Scientist: The starting design is a nanobody against the bacterial toxin HicA, with both chains numbered sequentially.

Target: MKEITEDIAMLQQRIASIKFNELVRICDRWFGNPRINGGSHRVYAMPWPGDPRVNIQQGRGNTAKAYQVKQVIDALSRLEGQHGSA

Starting binder: QVQLVESGGGLVQAGGSLRLSCVVSGSISSLYNAGWYRQAPGKQRELVAAIMKMGVAYYVDSVKGRFTISKDNAKKTVYLQMNSLKPEDTADYFCNLRLSYGEEYNVWGQGTQVTVSS

Predicted structure:
């Protein structure tokens, strides 16, 4: 599970600067296959109901939106804190 | 085309243990996300535990520390080890695979009944 901790730390350092492609790679890794709506809008299913939700869209120039990066961080942090010893 | 068959349910006394199995059949070699849900009479089906494709597990608070979800990709089987069982764990337990976001990408099993007596 070091990989999830490392991804969280990297995202926290790069909330304003991470590229959309990088965010997609992390989301696909941890949350599985998204629903893709008309272009770049990716919707990921979470195991829990309600928030945090993970929806990401490409911003201008292959950028990610800061509030969506924070949603991803919140979701990853919940998974990290719930990780079983299996 | 993908089918799930749950087993391992039954009657057990409070404090006891059961291990549920969910055998995946059909044309899928890699599981994306899997989960166990339960439904008691008169209640809605609720998530119990999920295991993400990278192996990270998620548990609802009421079972955390007592239940363990795991998977064996070679046997195409998802497990739920249930320890320290309580009467409130009594329910029909369903395995689920989520192939992608959306209800049309969910595959459900038929369920296996767990009954915990005091």
């Amino acid at each position: 599970m070091k990989e999830i901790t490392e991804d969280i730390a990297m995202l926290q350092q790069r909330i304003a600067s991470i590229k959309f492609n990088e965010l997609v790679r992390i989301c696909d890794r941890w949350f599985g296959n998204p629903r893709i709506n008309g272009g770049s809008h990716r919707v990921y299913a979470m195991p829990w109901p309600g928030d945090p939700r993970v929806n990401i869209q490409q911003g201008r120039g292959n950028t990610a939106k800061a509030y969506q990066v924070k949603q991803v961080i919140d979701a990853l942090s919940r998974l990290e804190g719930q990780h079983g010893s299996a | 085309q993908v089918q799930l068959v749950e087993s391992g349910g039954g009657l057990v006394q409070a404090g006891g243990s059961l291990r549920l199995s969910c055998v995946v059949s059909g044309s899928i070699s890699s599981l994306y996300n899997a989960g166990w849900y339960r439904q008691a009479p008169g209640k809605q089906r609720e998530l119990v535990a999920a295991i993400m494709k990278m192996g990270v597990a998620y548990y609802v608070d009421s079972v955390k520390g007592r239940f363990t979800i795991s998977k064996d990709n070679a046997k195409k089987t998802v497990y739920l080890q249930m320890n320290s069982l309580k009467p409130e764990d009594t329910a029909d337990y369903f395995c689920n695979l989520r192939l992608s976001y959306g209800e049309e990408y969910n595959v459900w099993g038929q369920g296996t009944q767990v009954t915990v007596s005091s």

How does it sit?

Colleague: Its CDR2 loop covers a largely hydrophobic patch formed by the target's Trp30, Phe31, Pro47, Trp48 and Leu79. CDR3 lies along target residues Asn33 to Arg35 and the strand around Tyr44. Every structure and binding outcome here comes from computation, not measurement.

Scientist: Is binding lost with isoleucine in place of the binder's Met54 and aspartate in place of both Glu104 and Tyr105?

Colleague: Yes, predicted binding declines. Met54 rests against the target's Arg29 and Trp30, while the other two make no lasting contact. The variant has no reliable pose, so the cause is unclear.

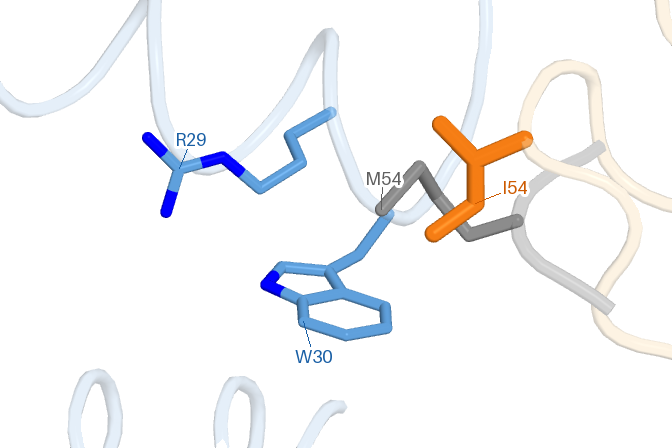
Isoleucine in place of Met54 near Arg29 and Trp30, with the old side chain gray, the new orange and target residues blue. These views use one predicted model apiece and draw its polar contacts as dashes; only those that persist from model to model count as bonds in the text.

Scientist: Tell me if glutamate in place of Tyr58 compromises binding.

Colleague: Yes, predicted binding is badly compromised. This CDR2 tyrosine lies against the target's Pro47, Trp48, Arg78 and Gln82. Glutamate yields no convincing pose, probably because burying a charge there is costly.

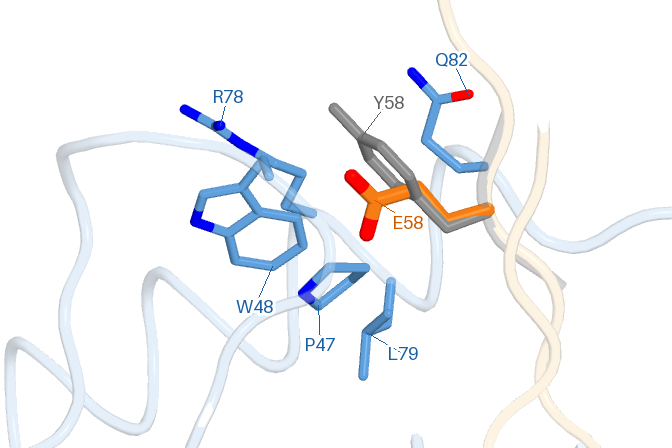
Glutamate in place of Tyr58, overlaid on the earlier pose near target Pro47, Trp48 and Arg78.

Scientist: Does isoleucine in place of Met54, with glycine for Ser100 and aspartate for Asn106, enhance binding?

Colleague: No, it reduces predicted binding, and the pose is uncertain. Glycine removes the hydroxyl that bonds to the target's Pro34 backbone; Asn106 has no stable contact. Branched Ile54 might fit poorly, but it never appears alone.

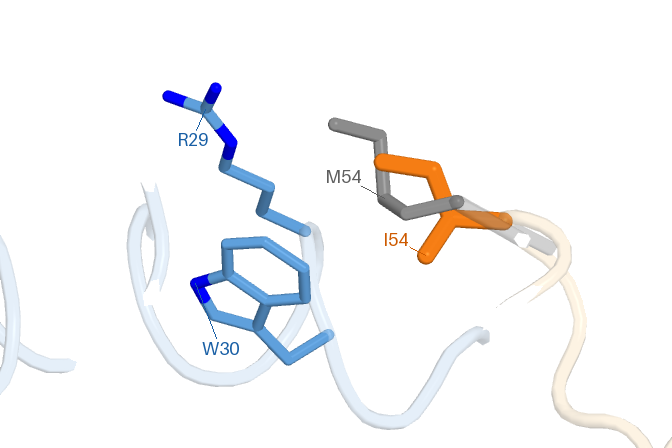
Isoleucine in place of Met54 beside target Arg29 and Trp30.

Scientist: True or false: lysine in place of Leu31 would outperform the reference, our best design so far.

Colleague: True, by a wide predicted margin, and this variant becomes the reference. Neither residue at this CDR1 position touches the target consistently, so contacts don't explain the gain.

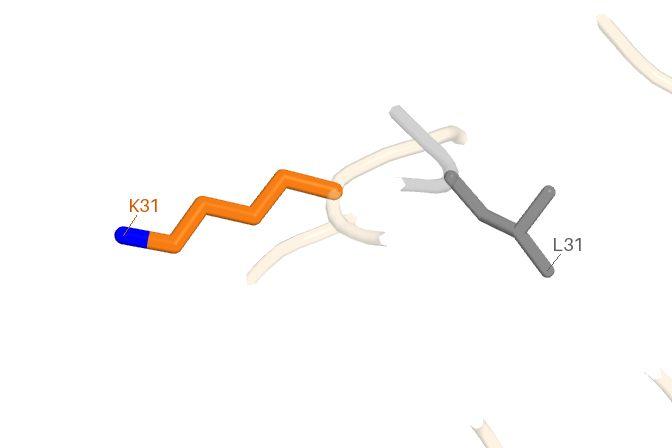
Lysine in place of Leu31, with no target residue close enough to draw.

Scientist: Is arginine in place of the binder's Asn33, with tryptophan for Tyr59 and asparagine for Tyr101, likely to be harmful?

Colleague: Yes, it is predicted to be very harmful, with no dependable pose. In the reference, Asn33 hydrogen-bonds to the target's Phe31 backbone, Tyr59's backbone bonds to its Gln82, and Tyr101 covers its Arg35 and Val43 to Ala45. Any of these mutations could be responsible.

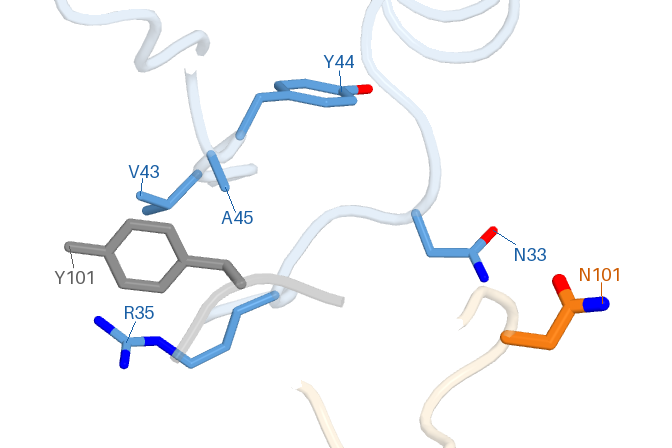
Asparagine in place of Tyr101, overlaid on the earlier pose near target Arg35, Val43 and Tyr44.

Scientist: Could methionine in place of both Ala50 and Tyr58, with isoleucine for Ser100, boost affinity?

Colleague: No, it sharply reduces predicted binding, leaving no clear pose. Ala50 just grazes the target's Pro47, so methionine may crowd it. The variant also removes the hydroxyls linking Tyr58 to target Arg78 and Ser100 to the target backbone.

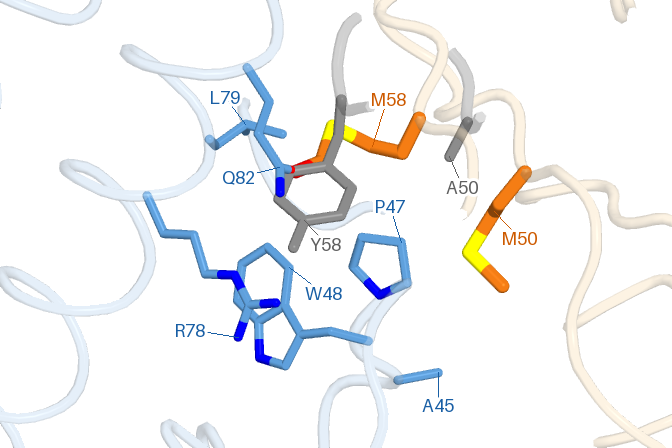
Methionine in place of Tyr58 and Ala50 near target Pro47, Trp48 and Arg78.

Scientist: Is binding lost with glycine in place of Tyr101?

Colleague: Yes, it declines in the prediction. Glycine forms a backbone hydrogen bond with the target's Asn33, but Ser100 loses its bond to that residue. The exchange apparently can't repay the ring's lost packing against target Arg35 and Val43 to Ala45.

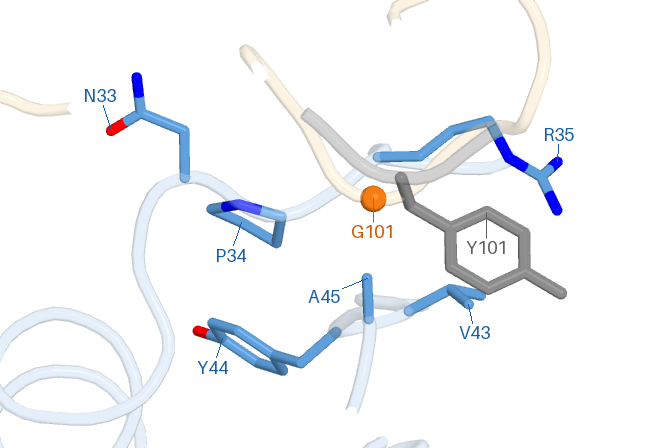
Glycine in place of Tyr101 near target Asn33, Arg35 and Tyr44.

Scientist: Tell me if threonine in place of Ala50, serine for Tyr58 and histidine for Arg98 compromise binding.

Colleague: Yes, predicted binding suffers severely, with no trustworthy pose. Serine is probably too small to cover the target's Pro47 and Trp48, but threonine also adds bulk beside that proline, and histidine may not reach target Ala45 as Arg98 does.

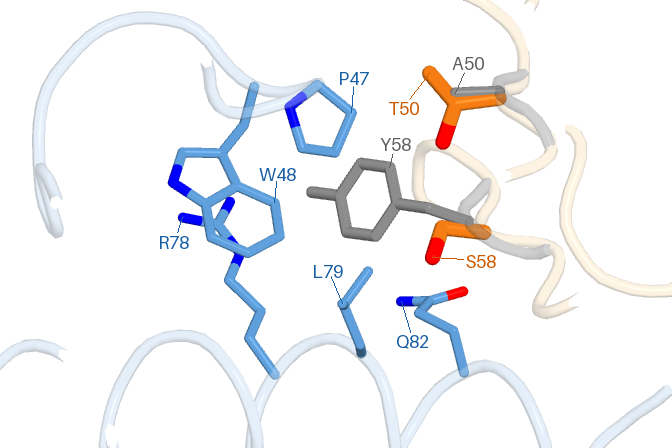
Serine in place of Tyr58 and threonine in place of Ala50, overlaid on the earlier pose near target Pro47 and Trp48.

Scientist: Does arginine in place of Ser100, with glycine for Tyr101, enhance binding?

Colleague: No, computed binding falls. Arg100 leans on the target's Asn33, Gly101 bonds to that residue's backbone, and the binder's Tyr105 now meets target Arg35. These seem insufficient to replace the serine's hydrogen bonds and Tyr101's packing.

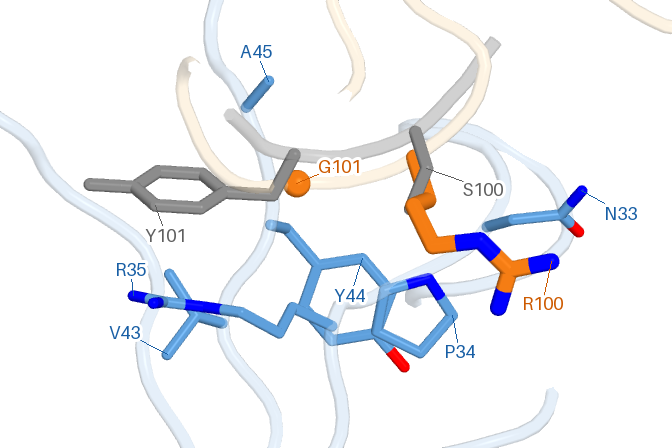
Glycine in place of Tyr101 and arginine in place of Ser100 near target Asn33, Pro34 and Arg35.

Scientist: True or false: leucine in place of Tyr58, lysine for Arg98 and glycine for Tyr101 would outperform the reference.

Colleague: True, it is predicted to, and all three carry forward. Leu58 keeps the target's Pro47, Trp48 and Gln82 and trades its Arg78 for Leu79, a better hydrophobic match. Lys98 still touches target Ala45, and Gly101 bonds to target Asn33. The binder's Tyr37 gains a bond to the target's Pro47 backbone, while its Lys53 loses one to target Asp28. Glycine alone was unfavorable, so context evidently matters.

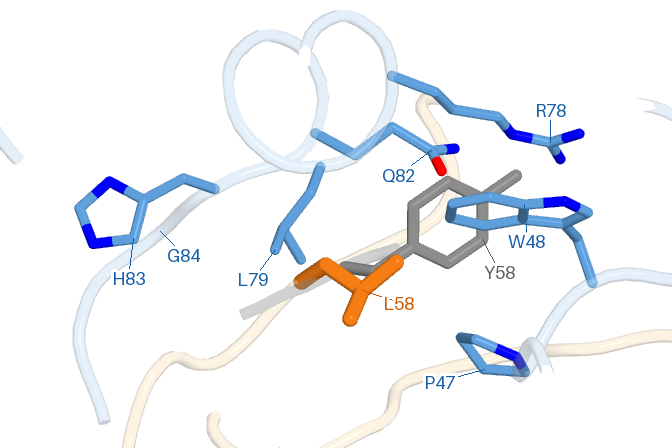
Leucine in place of Tyr58 among target Pro47, Trp48, Leu79 and Gln82.

Scientist: Is tyrosine in place of Glu104 likely to be harmful?

Colleague: Yes, it is expected to be very harmful. In this reference, CDR3's Glu104 forms a salt bridge with the target's Arg35. Uncharged tyrosine finds no lasting partner, and Ser100 loses two bonds to the target backbone, suggesting the bridge steadies the loop.

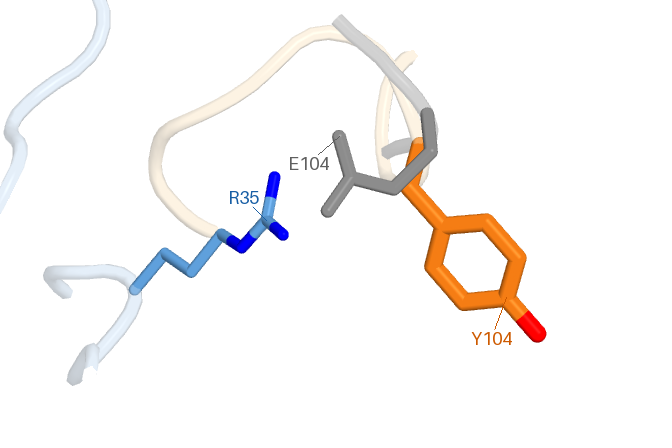
Tyrosine in place of Glu104 near target Arg35.

Scientist: Could tyrosine back in place of Leu58 boost affinity?

Colleague: No, it is predicted to reduce binding. The ring regains the target's Arg78 but leaves its Pro47 and Gln82, and the binder's Ala57 loses a backbone bond to target Gly84. Leucine seems to let CDR2 sit better.

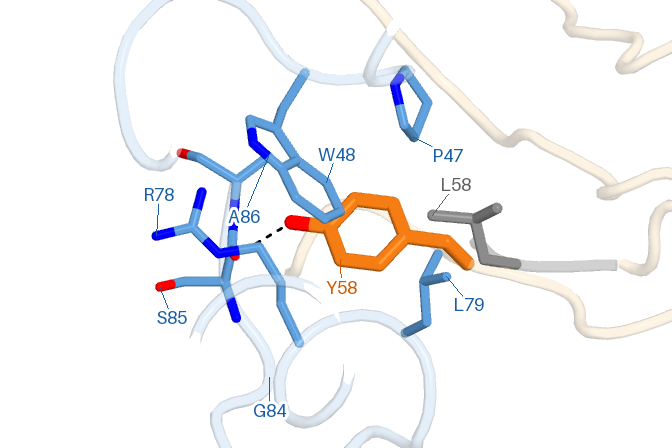
Tyrosine in place of Leu58 near target Trp48, Arg78 and Leu79.

Scientist: Is binding lost with methionine in place of Leu58 and arginine for Ser100?

Colleague: No, the prediction shows a gain, making this the reference. Flexible, nonpolar Met58 keeps leucine's partners. Arg100 rests against the target's Asn33 and, of serine's hydrogen bonds, retains only the one to target Pro34. The contacts don't reveal which mutation helps.

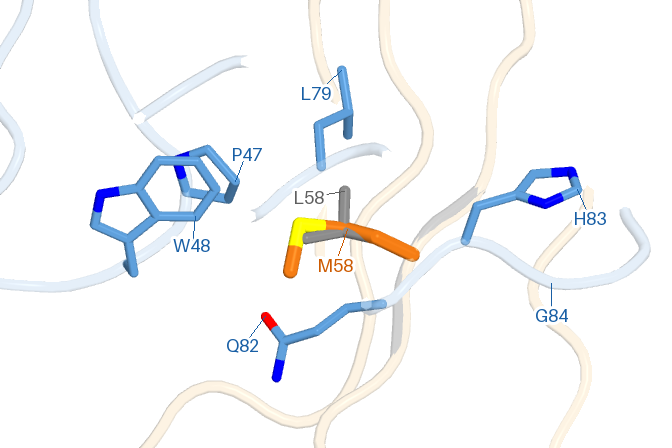
Methionine in place of Leu58 among target Pro47, Trp48, Leu79 and Gln82.

Scientist: Tell me if leucine in place of Ala50 compromises binding.

Colleague: Yes, predicted binding drops steeply, and the pose becomes unreliable. Alanine now sits directly against the target's Pro47, apparently leaving no room for more. That fits the earlier variants with methionine or threonine here.

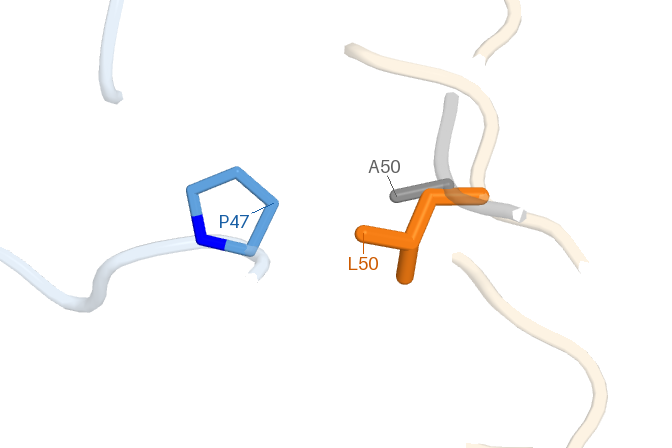
Leucine in place of Ala50 beside target Pro47.

Scientist: Does tryptophan in place of Ala57, with serine for Arg100, enhance binding?

Colleague: No, it greatly reduces modelled binding. Trp57 keeps the backbone bond to the target's Gly84 but loses contact with its Ala86, and the binder's Tyr59 loses a bond to target Ser85. Ser100 recovers its bonds to the target backbone yet stops packing against target Asn33. Tryptophan may disturb the target's tail, though either mutation could contribute.

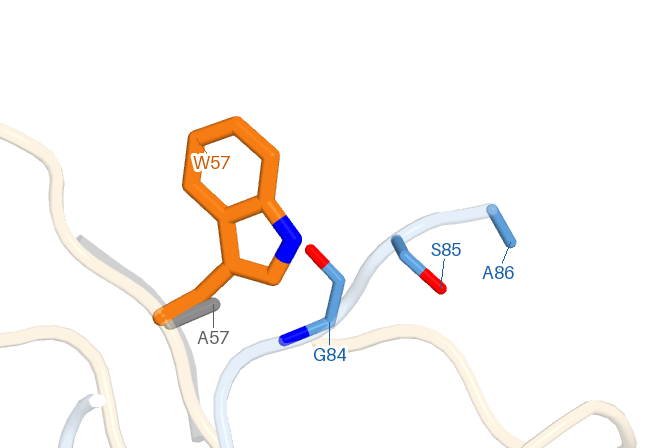
Tryptophan in place of Ala57 near target Gly84, Ser85 and Ala86.

Scientist: True or false: arginine in place of Lys98, with leucine for Gly101, would outperform the reference.

Colleague: False, it is expected to underperform badly, with no settled pose. Lys98 touches the target's Ala45, as arginine once did. Leucine may hinder the backbone shape that lets Gly101 bond to target Asn33, but the two effects can't be separated.

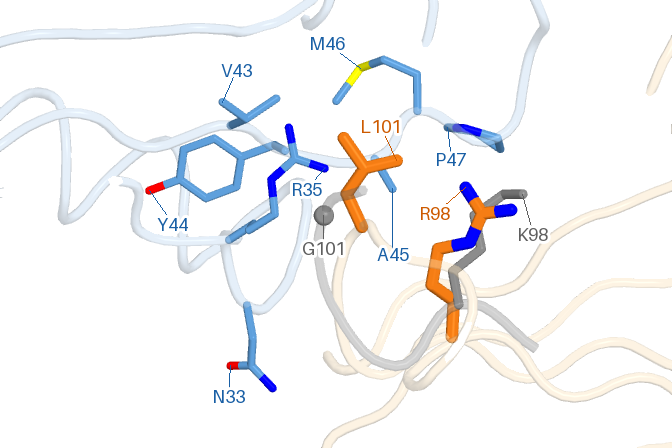
Leucine in place of Gly101 and arginine in place of Lys98 near target Asn33 and Ala45.

Scientist: Is tyrosine in place of Met58, with aspartate for Tyr105, likely to be harmful?

Colleague: Yes, the predicted harm is large. Asp105 turns packing against the target's Arg35 into a salt bridge, and Tyr58 hydrogen-bonds to its Arg78. But Tyr58 leaves target Leu79, and Ala57 again loses its bond to target Gly84. The new polar contacts apparently don't compensate.

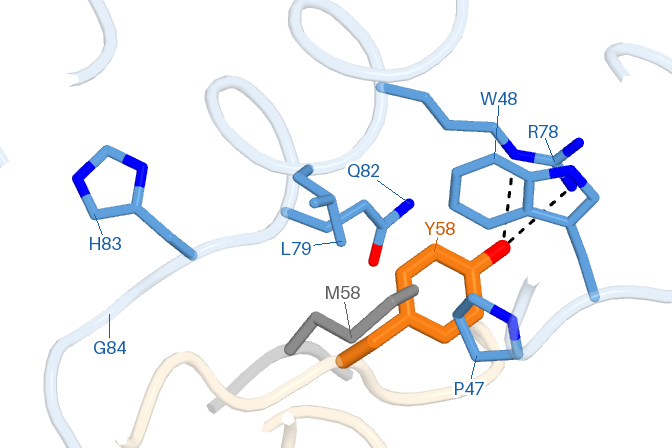
Tyrosine in place of Met58 near target Pro47, Trp48 and Arg78.

Scientist: Which design comes out best?

Colleague: The one carrying Lys31, Met58, Lys98, Arg100 and Gly101. Its interface is confidently modelled, and its predicted binding far exceeds the starting design's.

Final binder: QVQLVESGGGLVQAGGSLRLSCVVSGSISSKYNAGWYRQAPGKQRELVAAIMKMGVAMYVDSVKGRFTISKDNAKKTVYLQMNSLKPEDTADYFCNLKLRGGEEYNVWGQGTQVTVSS

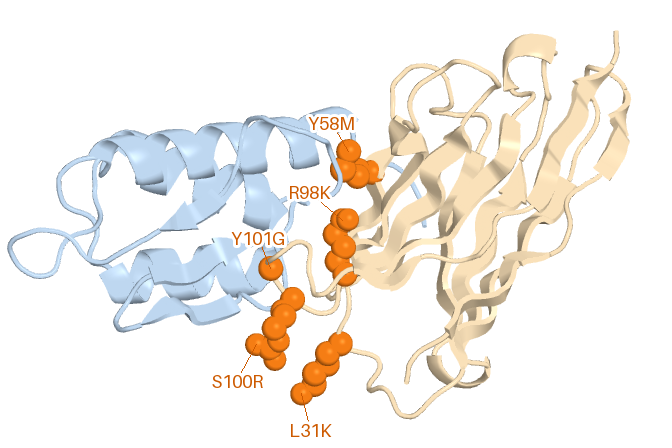
The final complex, with the target pale blue, the binder pale orange and side chains that differ from the start as orange spheres.

Scientist: So what does this target want from a binder?

Colleague: The predictions favor a nonpolar CDR2 face: methionine or leucine at 58 against the target's Pro47, Trp48 and Leu79, with small alanine at 50. The best design also keeps Met52, Met54 and Val56 on the hydrophobic patch, and backbone bonds from Ala57 and Tyr59 to the target's tail.

In CDR3, they favor an acidic residue at 104 facing target Arg35. Lys98, Arg100 and Gly101 along the target's Ala45, Pro34 and Asn33 are favored only in combination with other mutations. Lysine at 31 is favored too, for unclear reasons.

They argue against bulk at 50 and possibly 57, glutamate or a return to tyrosine at 58, and giving up the salt bridge at 104.